# Reading a nanobody interface on thioredoxin, mutation by mutation

The target is thioredoxin from an Oscillospiraceae bacterium, possibly a single domain of the full protein. The binder is a nanobody, and both chains are numbered sequentially, without an antibody numbering scheme.

Target sequence: MTELTQKNYHAEVENSGIPVLIEFSANPTLPAELTEKYQDQCKFCRVDVSKQALFAKKFELVHLPTSILLHDGKIVQRISGKRSDAQWKKILNLD

Starting nanobody: QVQLQESGGGLVQAGGSLRLSCAASGSIFSDDFNGWYRQAPGKQRELLASIFLVSLIEYADSVKDRFTISRDNAKNTVYLQINSLKPEDTAVYYCNSRVEVTDDYSIDYWGQGTQVTVSS

In silico complex, binder last:
């Protein structure tokens, strides 16, 4: 899972050829097995809000944890709270 | 700049409660990130509860539903209510206020810590 900062955001997110899911949290919640199994279909990234406050502020978050799904650098969905593996598979259209 | 002082720790029996306080002096608390951490001997410092951008609260799974973070701006103090304490909660508890100055530079303010000891 890729740690995002303002410095690498363009390269990791805007240049991605697959959907990107960014978790904003101080405590990571995305299951490691999910992120490893489906890394070819979705790029899983994280912004640590305890270290990247100014960067995270730009996303106008309302809750934590919040995950943001992007396609072609555009936000398509905001997902508040922790989710199960099954819920993530449905949200991300993973089989 | 900001100076932080924790208080409210002590010895408590399992199942008990304590209210930890983190008072700031020299300046008011930063709005960026304020957190409570703990560190047991030989272990890494663990983030327990945080307030991001004044109002966005998050808890570690290990303490969810037992711990409550709050902030009192009038007293320039951040609190951690710690309930249903277990022996594994024994640690030094630290408060943190983090100010990100630039993308590459941030300032962490830490208190001295307050010992919490939970007996069985």
């Amino acid at each position: 899972m890729t740690e995002l900062t303002q410095k690498n955001y363009h390269a990791e997110v805007e240049n991605s050829g697959i959907p990107v899911l960014i978790e904003f949290s101080a405590n990571p919640t995305l299951p490691a097995e999910l992120t490893e199994k489906y890394q070819d279909q979705c790029k899983f990234c994280r912004v640590d809000v305890s270290k990247q406050a100014l960067f995270a502020k730009k996303f106008e978050l309302v809750h934590l944890p919040t995950s943001i799904l992007l396609h072609d650098g555009k936000i398509v969905q905001r997902i508040s709270g922790k989710r199960s593996d099954a819920q993530w598979k449905k949200i991300l259209n993973l089989d | 700049q900001v100076q932080l002082q924790e208080s409210g720790g002590g010895l408590v029996q399992a199942g008990g409660s304590l209210r930890l306080s983190c008072a700031a002096s020299g300046s008011i608390f930063s709005d960026d990130f304020n957190g409570w951490y703990r560190q047991a001997p030989g272990k890494q410092r663990e983030l327990l509860a945080s307030i991001f951008l004044v109002s966005l609260i998050e808890y570690a799974d290990s303490v969810k539903d037992r711990f409550t973070i709050s902030r009192d701006n009038a007293k320039n103090t951040v609190y951690l209510q710690i309930n249903s304490l277990k022996p594994e909660d024994t640690a030094v508890y630290y408060c943190n206020s983090r100010v990100e100055v630039t993308d590459d530079y941030s300032i962490d303010y830490w208190g001295q810590g307050t010992q919490v000891t939970v007996s069985s």

The site on the target takes in loop residues A26, N27, V49 to Q52, L61 to L64 and K82, strand residue S25, and helical residues Q6, K7, A53, L54, A56 and K57. Every structure here comes from a model, and every effect on binding is computed from it rather than measured.

Each mutant is built on the current lead, the best design so far, and compared with it. Mutated positions always belong to the binder.

## D to E at position 103, S to Y at position 106

What comes of enlarging these CDR3 side chains?

Prediction: The mutant is more likely to bind, by the model, and becomes the current lead. E103 rests against target Q6, which D103 only grazes. Y106 reaches target K51, where S106 has no steady partner. Binder R98 meanwhile trades its contact with K51 for another hydrogen bond to target S50. Added reach may help, though neither mutation can be credited alone.

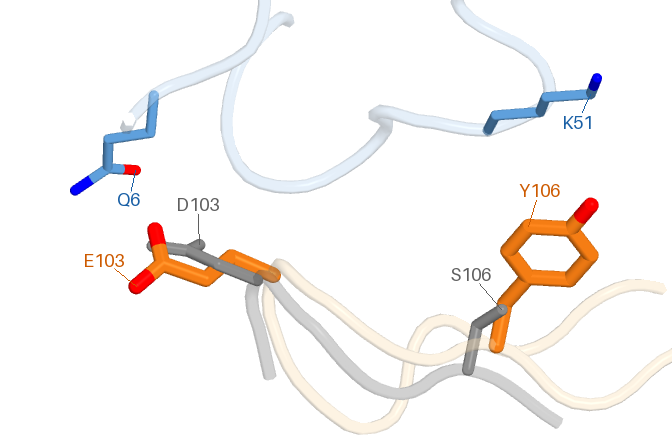
D to E at position 103 and S to Y at position 106 near target Q6 and K51, with old side chains gray, new ones orange and target residues blue. Only one of the repeated predictions is pictured each time, with dashes for its possible hydrogen bonds; the text follows the consensus of the predictions, so the two can differ.

## E to W at position 58

How does an aromatic ring fare at this CDR2 position?

Prediction: It is predicted to be strongly deleterious and is discarded. E58 lies against target S25, A26 and L64 and hydrogen bonds to the backbone of A26 and N27. With W58, the model finds no reliable binding arrangement. Tryptophan is bulky and probably cannot reproduce those bonds.

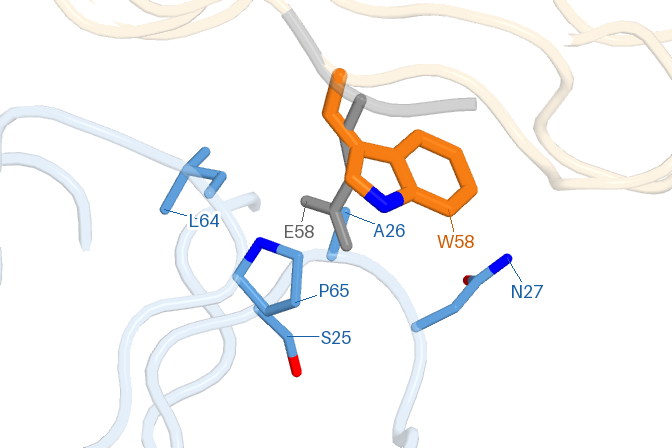
E to W at position 58, near target S25, A26, N27 and L64.

## R to K at position 98

Can one positive side chain stand in for another in CDR3?

Prediction: The swap is predicted to be neutral, so the lead keeps R98. Arginine hydrogen bonds to target S50, including its backbone, while lysine simply leans on it. Those bonds appear dispensable when a long, positive side chain remains.

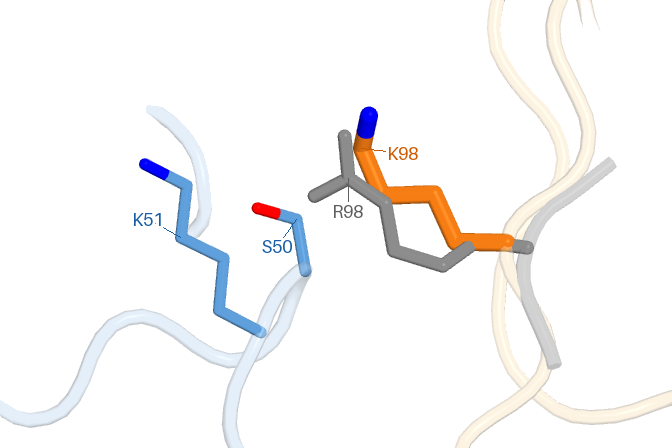
R to K at position 98, beside target S50 and K51.

## F to Q at position 52

What if this CDR2 ring gives way to an amide?

Prediction: The mutant is far less likely to bind, by the model, and is dropped. F52 sits among target V49, A53, A56 and L64, all nonpolar. Q52 yields no dependable complex, plausibly because this patch offers an amide little to bond with.

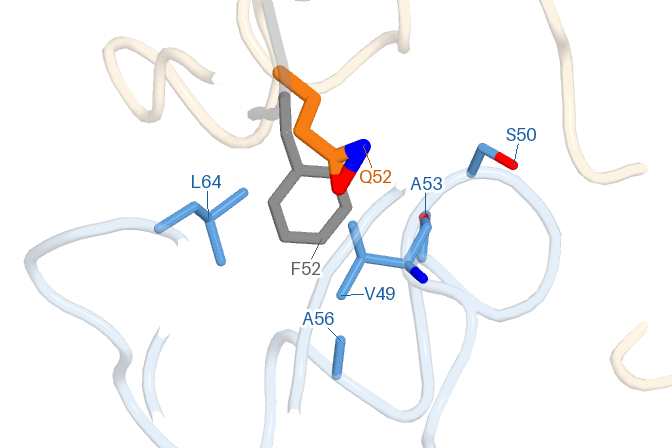
F to Q at position 52, among target V49, A53, A56 and L64.

## E to Q at position 100

Does it matter whether this CDR3 side chain is charged?

Prediction: Removing the charge is predicted to be beneficial, and Q100 joins the lead. Both residues touch target Q52, A53 and L54, but the hydrogen bonds to the target backbone shift from A53 and L54 to K51 and A53. An amide can donate as well as accept hydrogen bonds, which may suit this stretch. Binder E103 also gains a salt bridge to target K58.

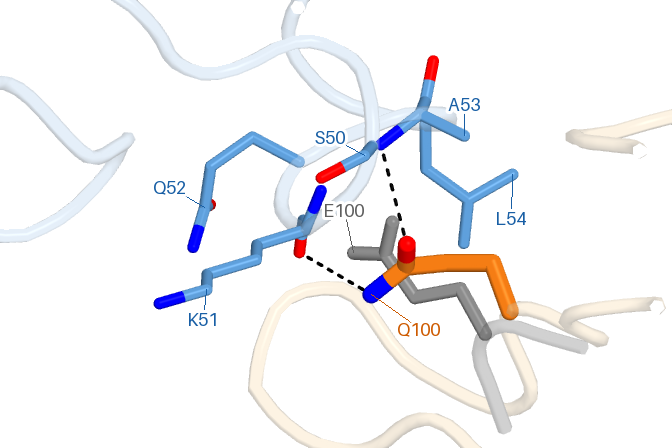
E to Q at position 100, along target K51 to L54.

## F to L at position 52, E to W at position 58

What happens when one CDR2 residue shrinks as another grows?

Prediction: The pair is predicted to be very harmful, leaving the lead unchanged. With no credible placement, neither the nonpolar contacts of F52 nor the backbone bonding of E58 can be confirmed for their replacements. W58 alone does similar damage, so this says little about L52.

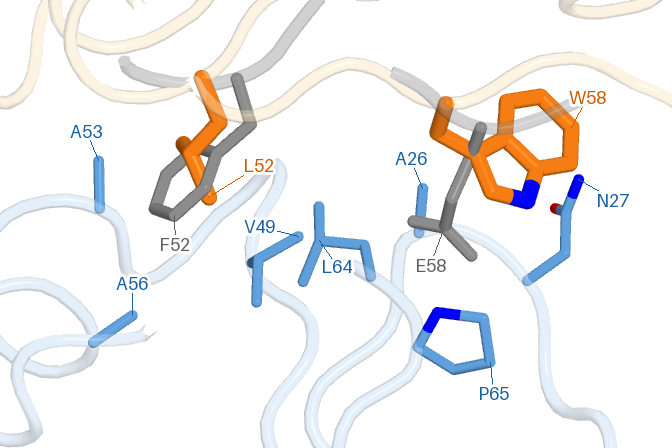
F to L at position 52 and E to W at position 58, near target A26, N27, V49 and L64.

## F to L at position 52, V to K at position 54, T to S at position 102

How does leucine do in different company?

Prediction: This mutant is more likely to bind, by the model, and all three mutations carry forward. L52 keeps the ring's contacts with target V49, A53 and L64 but gives up A56. Position 54 has no steady partner either way, and position 102 still only brushes target L54. Binder L56 gains target H63, while binder D32 and Q100 ease away from A53. Leucine seems adequate for the nonpolar patch, but the source of the gain is unresolved.

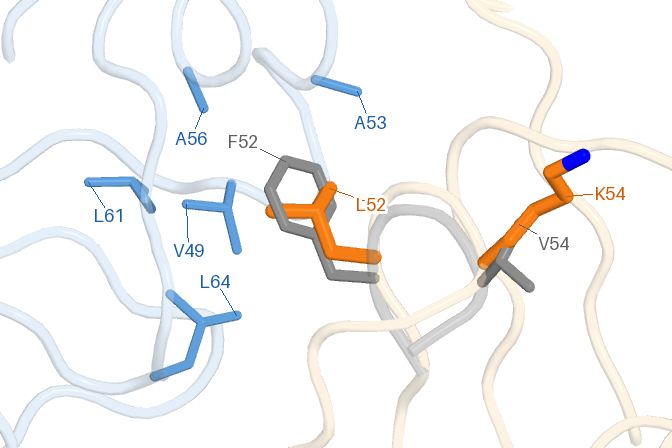
F to L at position 52 and V to K at position 54, with target V49, A53, A56 and L64.

## Y to F at position 59, E to D at position 103

What follows from removing a CDR2 hydroxyl and shortening a CDR3 acid?

Prediction: Together they are predicted to be helpful, and both enter the lead. F59, like Y59, hardly meets target N27. D103 keeps target Q6 but loses L54 and the salt bridge to K58. The contacts do not explain the improvement.

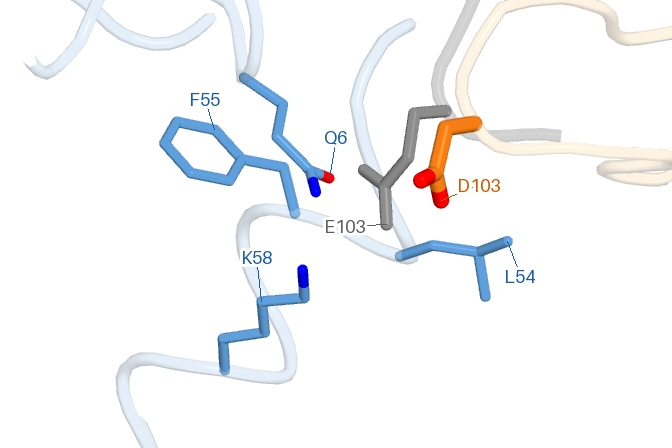
E to D at position 103, near target Q6, L54 and K58.

## S to R at position 50, L to I at position 56, Y to F at position 106

How does the interface take an added charge, a shifted branch and a lost hydroxyl?

Prediction: The combination is predicted to be highly deleterious and is set aside. In the lead, binder S50 skims target A26, L56 lies along target L61 to L64, and Y106 covers target K51. The mutant cannot be placed convincingly. Arginine may crowd A26 or isoleucine may fit its loop poorly, but no mutation is isolated.

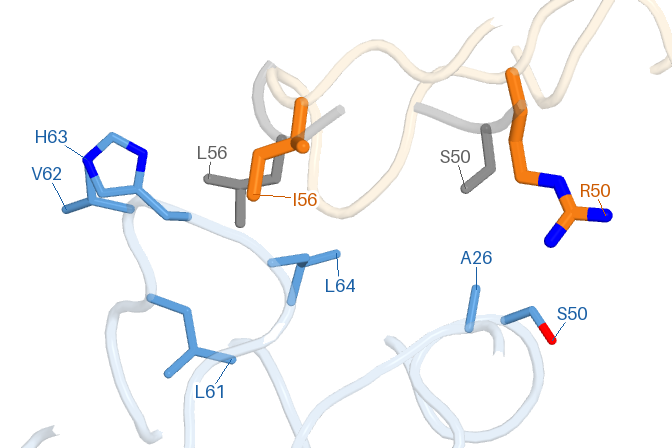
S to R at position 50 and L to I at position 56, near target A26 and L61 to L64.

## E to P at position 58

Would a compact, rigid residue suit this spot?

Prediction: Proline makes binding much less likely, by the model, so E58 stays. No trustworthy complex emerges. Proline lacks the carboxylate that could bond to the backbone of target A26 and N27, and it may also distort the binder's own backbone.

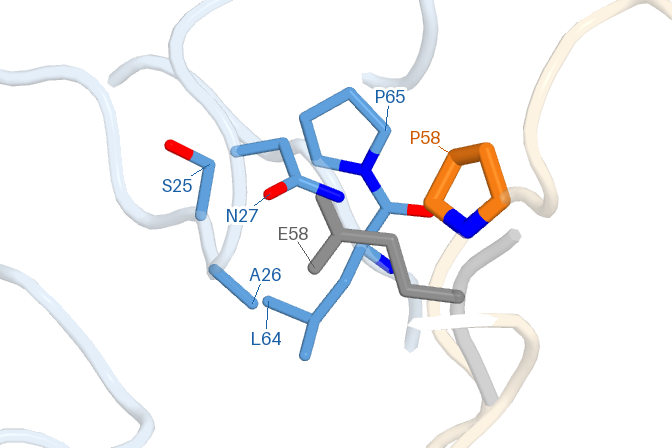
E to P at position 58, near target S25, A26, N27 and L64.

## R to L at position 98, Q to Y at position 100, S to I at position 102

What does a more hydrophobic CDR3 bring?

Prediction: These mutations are predicted to be severely harmful, and none is kept. In the lead, R98 bonds to target S50, Q100 touches target L54, and S102 grazes it. The mutant has no well-defined binding position. Lost polarity or added bulk could be responsible.

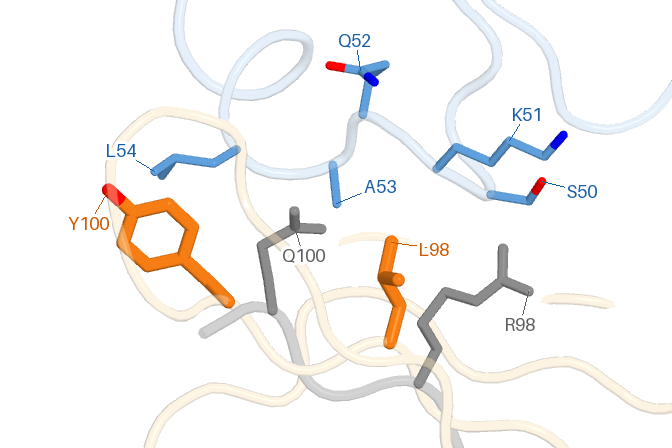
R to L at position 98 and Q to Y at position 100, along target S50 to L54.

## F to Y at position 59, Q to Y at position 100

What about tyrosine at both positions?

Prediction: Binding becomes far less likely, by the model, and the lead stands. Position 59 remains barely in reach of target N27. Y100 keeps target L54, adds K51 and A53, and bonds to the backbone of target S50, but binder F33 and L47 both lose target A26. Since earlier leads carry Y59, the likelier cause is Y100 nudging the binder away from A26.

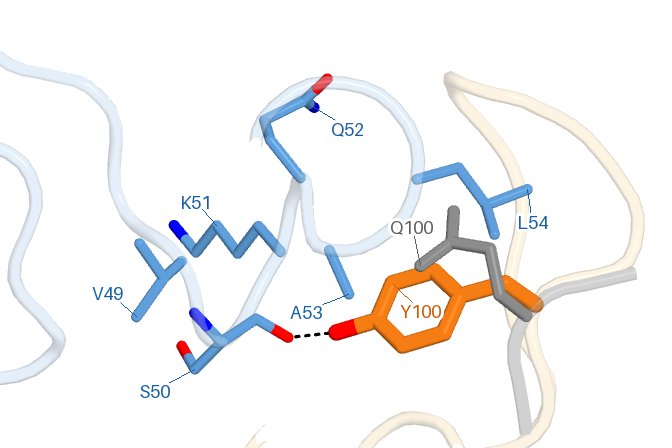
Q to Y at position 100, along target V49 to L54.

## D to I at position 32, F to D at position 33

Can an acid and a hydrophobic residue trade places in CDR1?

Prediction: The exchange is predicted to be strongly deleterious and is not adopted. D32 is only marginally in contact with target A53 and L54, whereas F33 presses on target A26 and S50. The model cannot settle on a complex for the mutant. Replacing that ring with a charge is the more obvious suspect, though it is not tested alone.

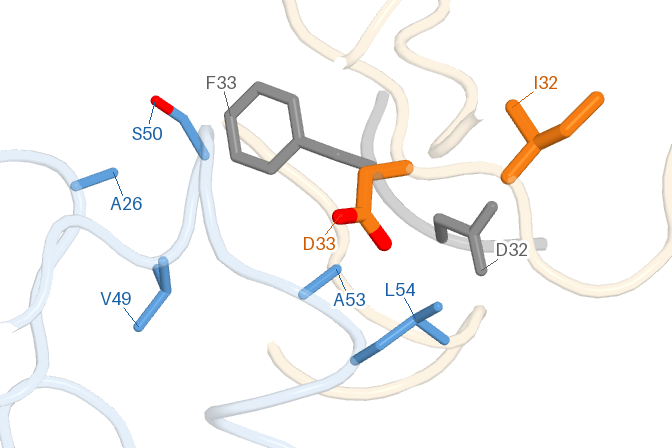
D to I at position 32 and F to D at position 33, laid onto the earlier design's pose near target A26, S50, A53 and L54.

## L to W at position 52

How does the nonpolar patch receive a larger ring?

Prediction: Tryptophan is predicted to be very harmful, so L52 remains. W52 keeps target V49 and A53 and reaches A56 and K57, but loses L64. Binder D31 gains a salt bridge to K57, and Q100 regains A53. Both F and L touch L64, suggesting that tryptophan is too large to sit the same way, whatever it gains elsewhere.

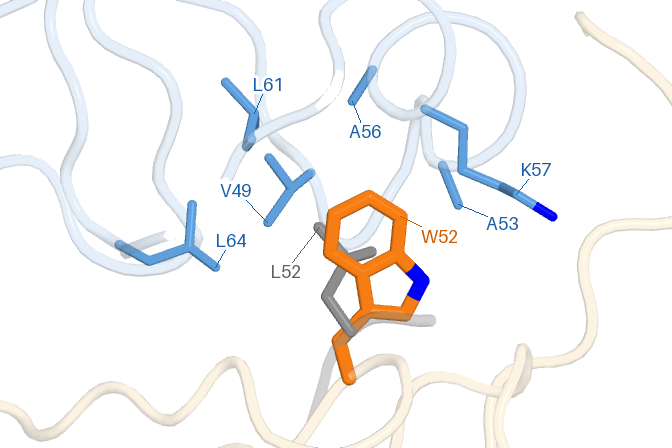
L to W at position 52, among target V49, A53, A56, K57 and L64.

## E to H at position 58, D to E at position 104

What happens when one acid becomes histidine and another lengthens?

Prediction: The mutant is much less likely to bind, by the model, and is passed over. In the lead, E58 bonds to the backbone of target A26 and N27, and D104 in CDR3 forms a salt bridge with target K7. No reliable arrangement appears for the mutant. Losing E58 would fit the results with W and P, although E104 may contribute.

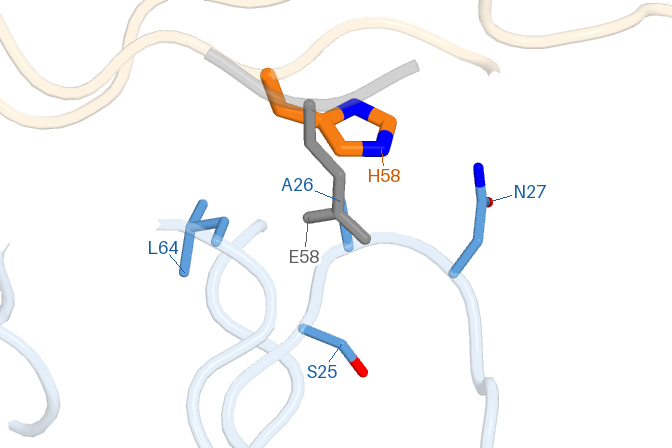
E to H at position 58, near target S25, A26, N27 and L64.

## D to Y at position 104

Can a ring replace an acid beside a lysine?

Prediction: The mutation is predicted to be deleterious, and D104 is retained. Y104 still lies against target K7 but cannot form the salt bridge, which suggests that the charge pairing matters beyond simple contact.

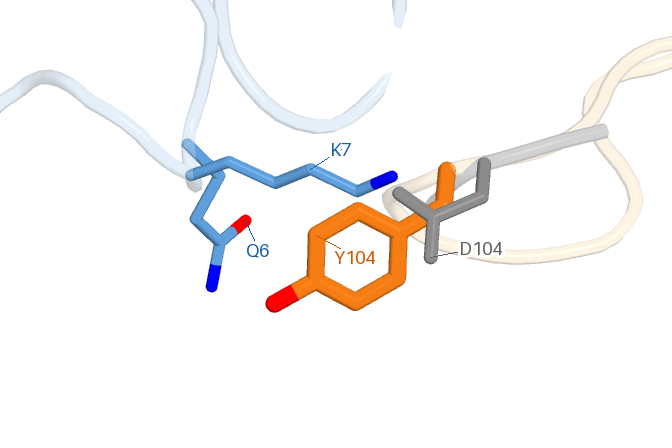
D to Y at position 104, beside target Q6 and K7.

## D to Y at position 32, F to L at position 59

What comes of adding a ring in CDR1 and removing one in CDR2?

Prediction: The pair is predicted to be highly harmful, and the lead holds. Y32 settles against target A53 and L54, which D32 only brushes, while L59 loses the faint contact of F59 with target N27. These contacts do not account for so large a drop.

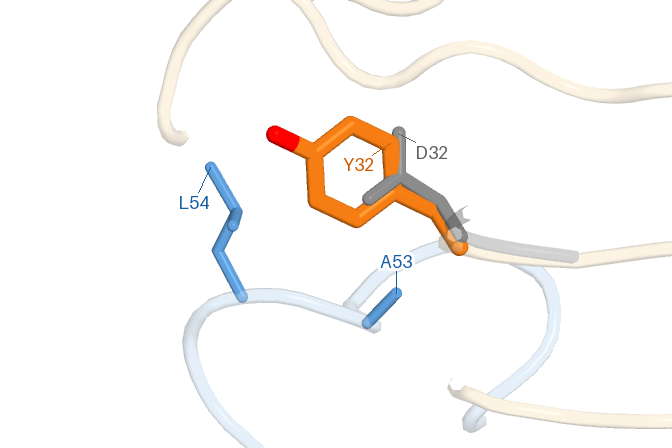
D to Y at position 32, near target A53 and L54.

## The best design

The best design is the lead formed by Y to F at position 59 and E to D at position 103. It is far more likely to bind than the starting nanobody, by the model, and its interface is modelled with confidence. It differs from the start by L52, K54, F59, Q100, S102 and Y106, with position 103 back at D.

Final nanobody: QVQLQESGGGLVQAGGSLRLSCAASGSIFSDDFNGWYRQAPGKQRELLASILLKSLIEFADSVKDRFTISRDNAKNTVYLQINSLKPEDTAVYYCNSRVQVSDDYYIDYWGQGTQVTVSS

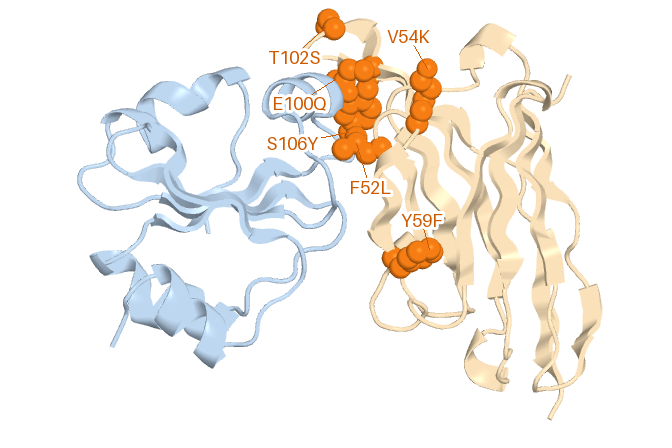
The whole final complex, with the target pale blue, the binder pale orange and side chains that differ from the start as orange spheres.

## What this target wants from a binder

The predictions favor glutamate at binder position 58, bonding to the backbone of target A26 and N27. Every mutant that replaces it fares far worse. At position 52 they favor a hydrophobic side chain such as L or F that reaches target V49, A53 and L64, and they disfavor both polar Q and oversized W.

Around these, the favored design keeps binder F33 and L47 on target A26, L53 on target K57, and L56 along target L61 to L64, though none is varied alone.

In CDR3, the predictions favor Q over E at position 100, accept R or K at position 98 beside target S50, and prefer D to Y at position 104, opposite target K7. Binder D103 on target Q6, Y106 on target K51 and the salt bridge from binder D61 to target K82 complete the modelled interface.

They argue against adding bulk merely to gain contacts: mutants with W52, Y100 or Y32 all touch more of the target at that position, yet are predicted to be far less likely to bind.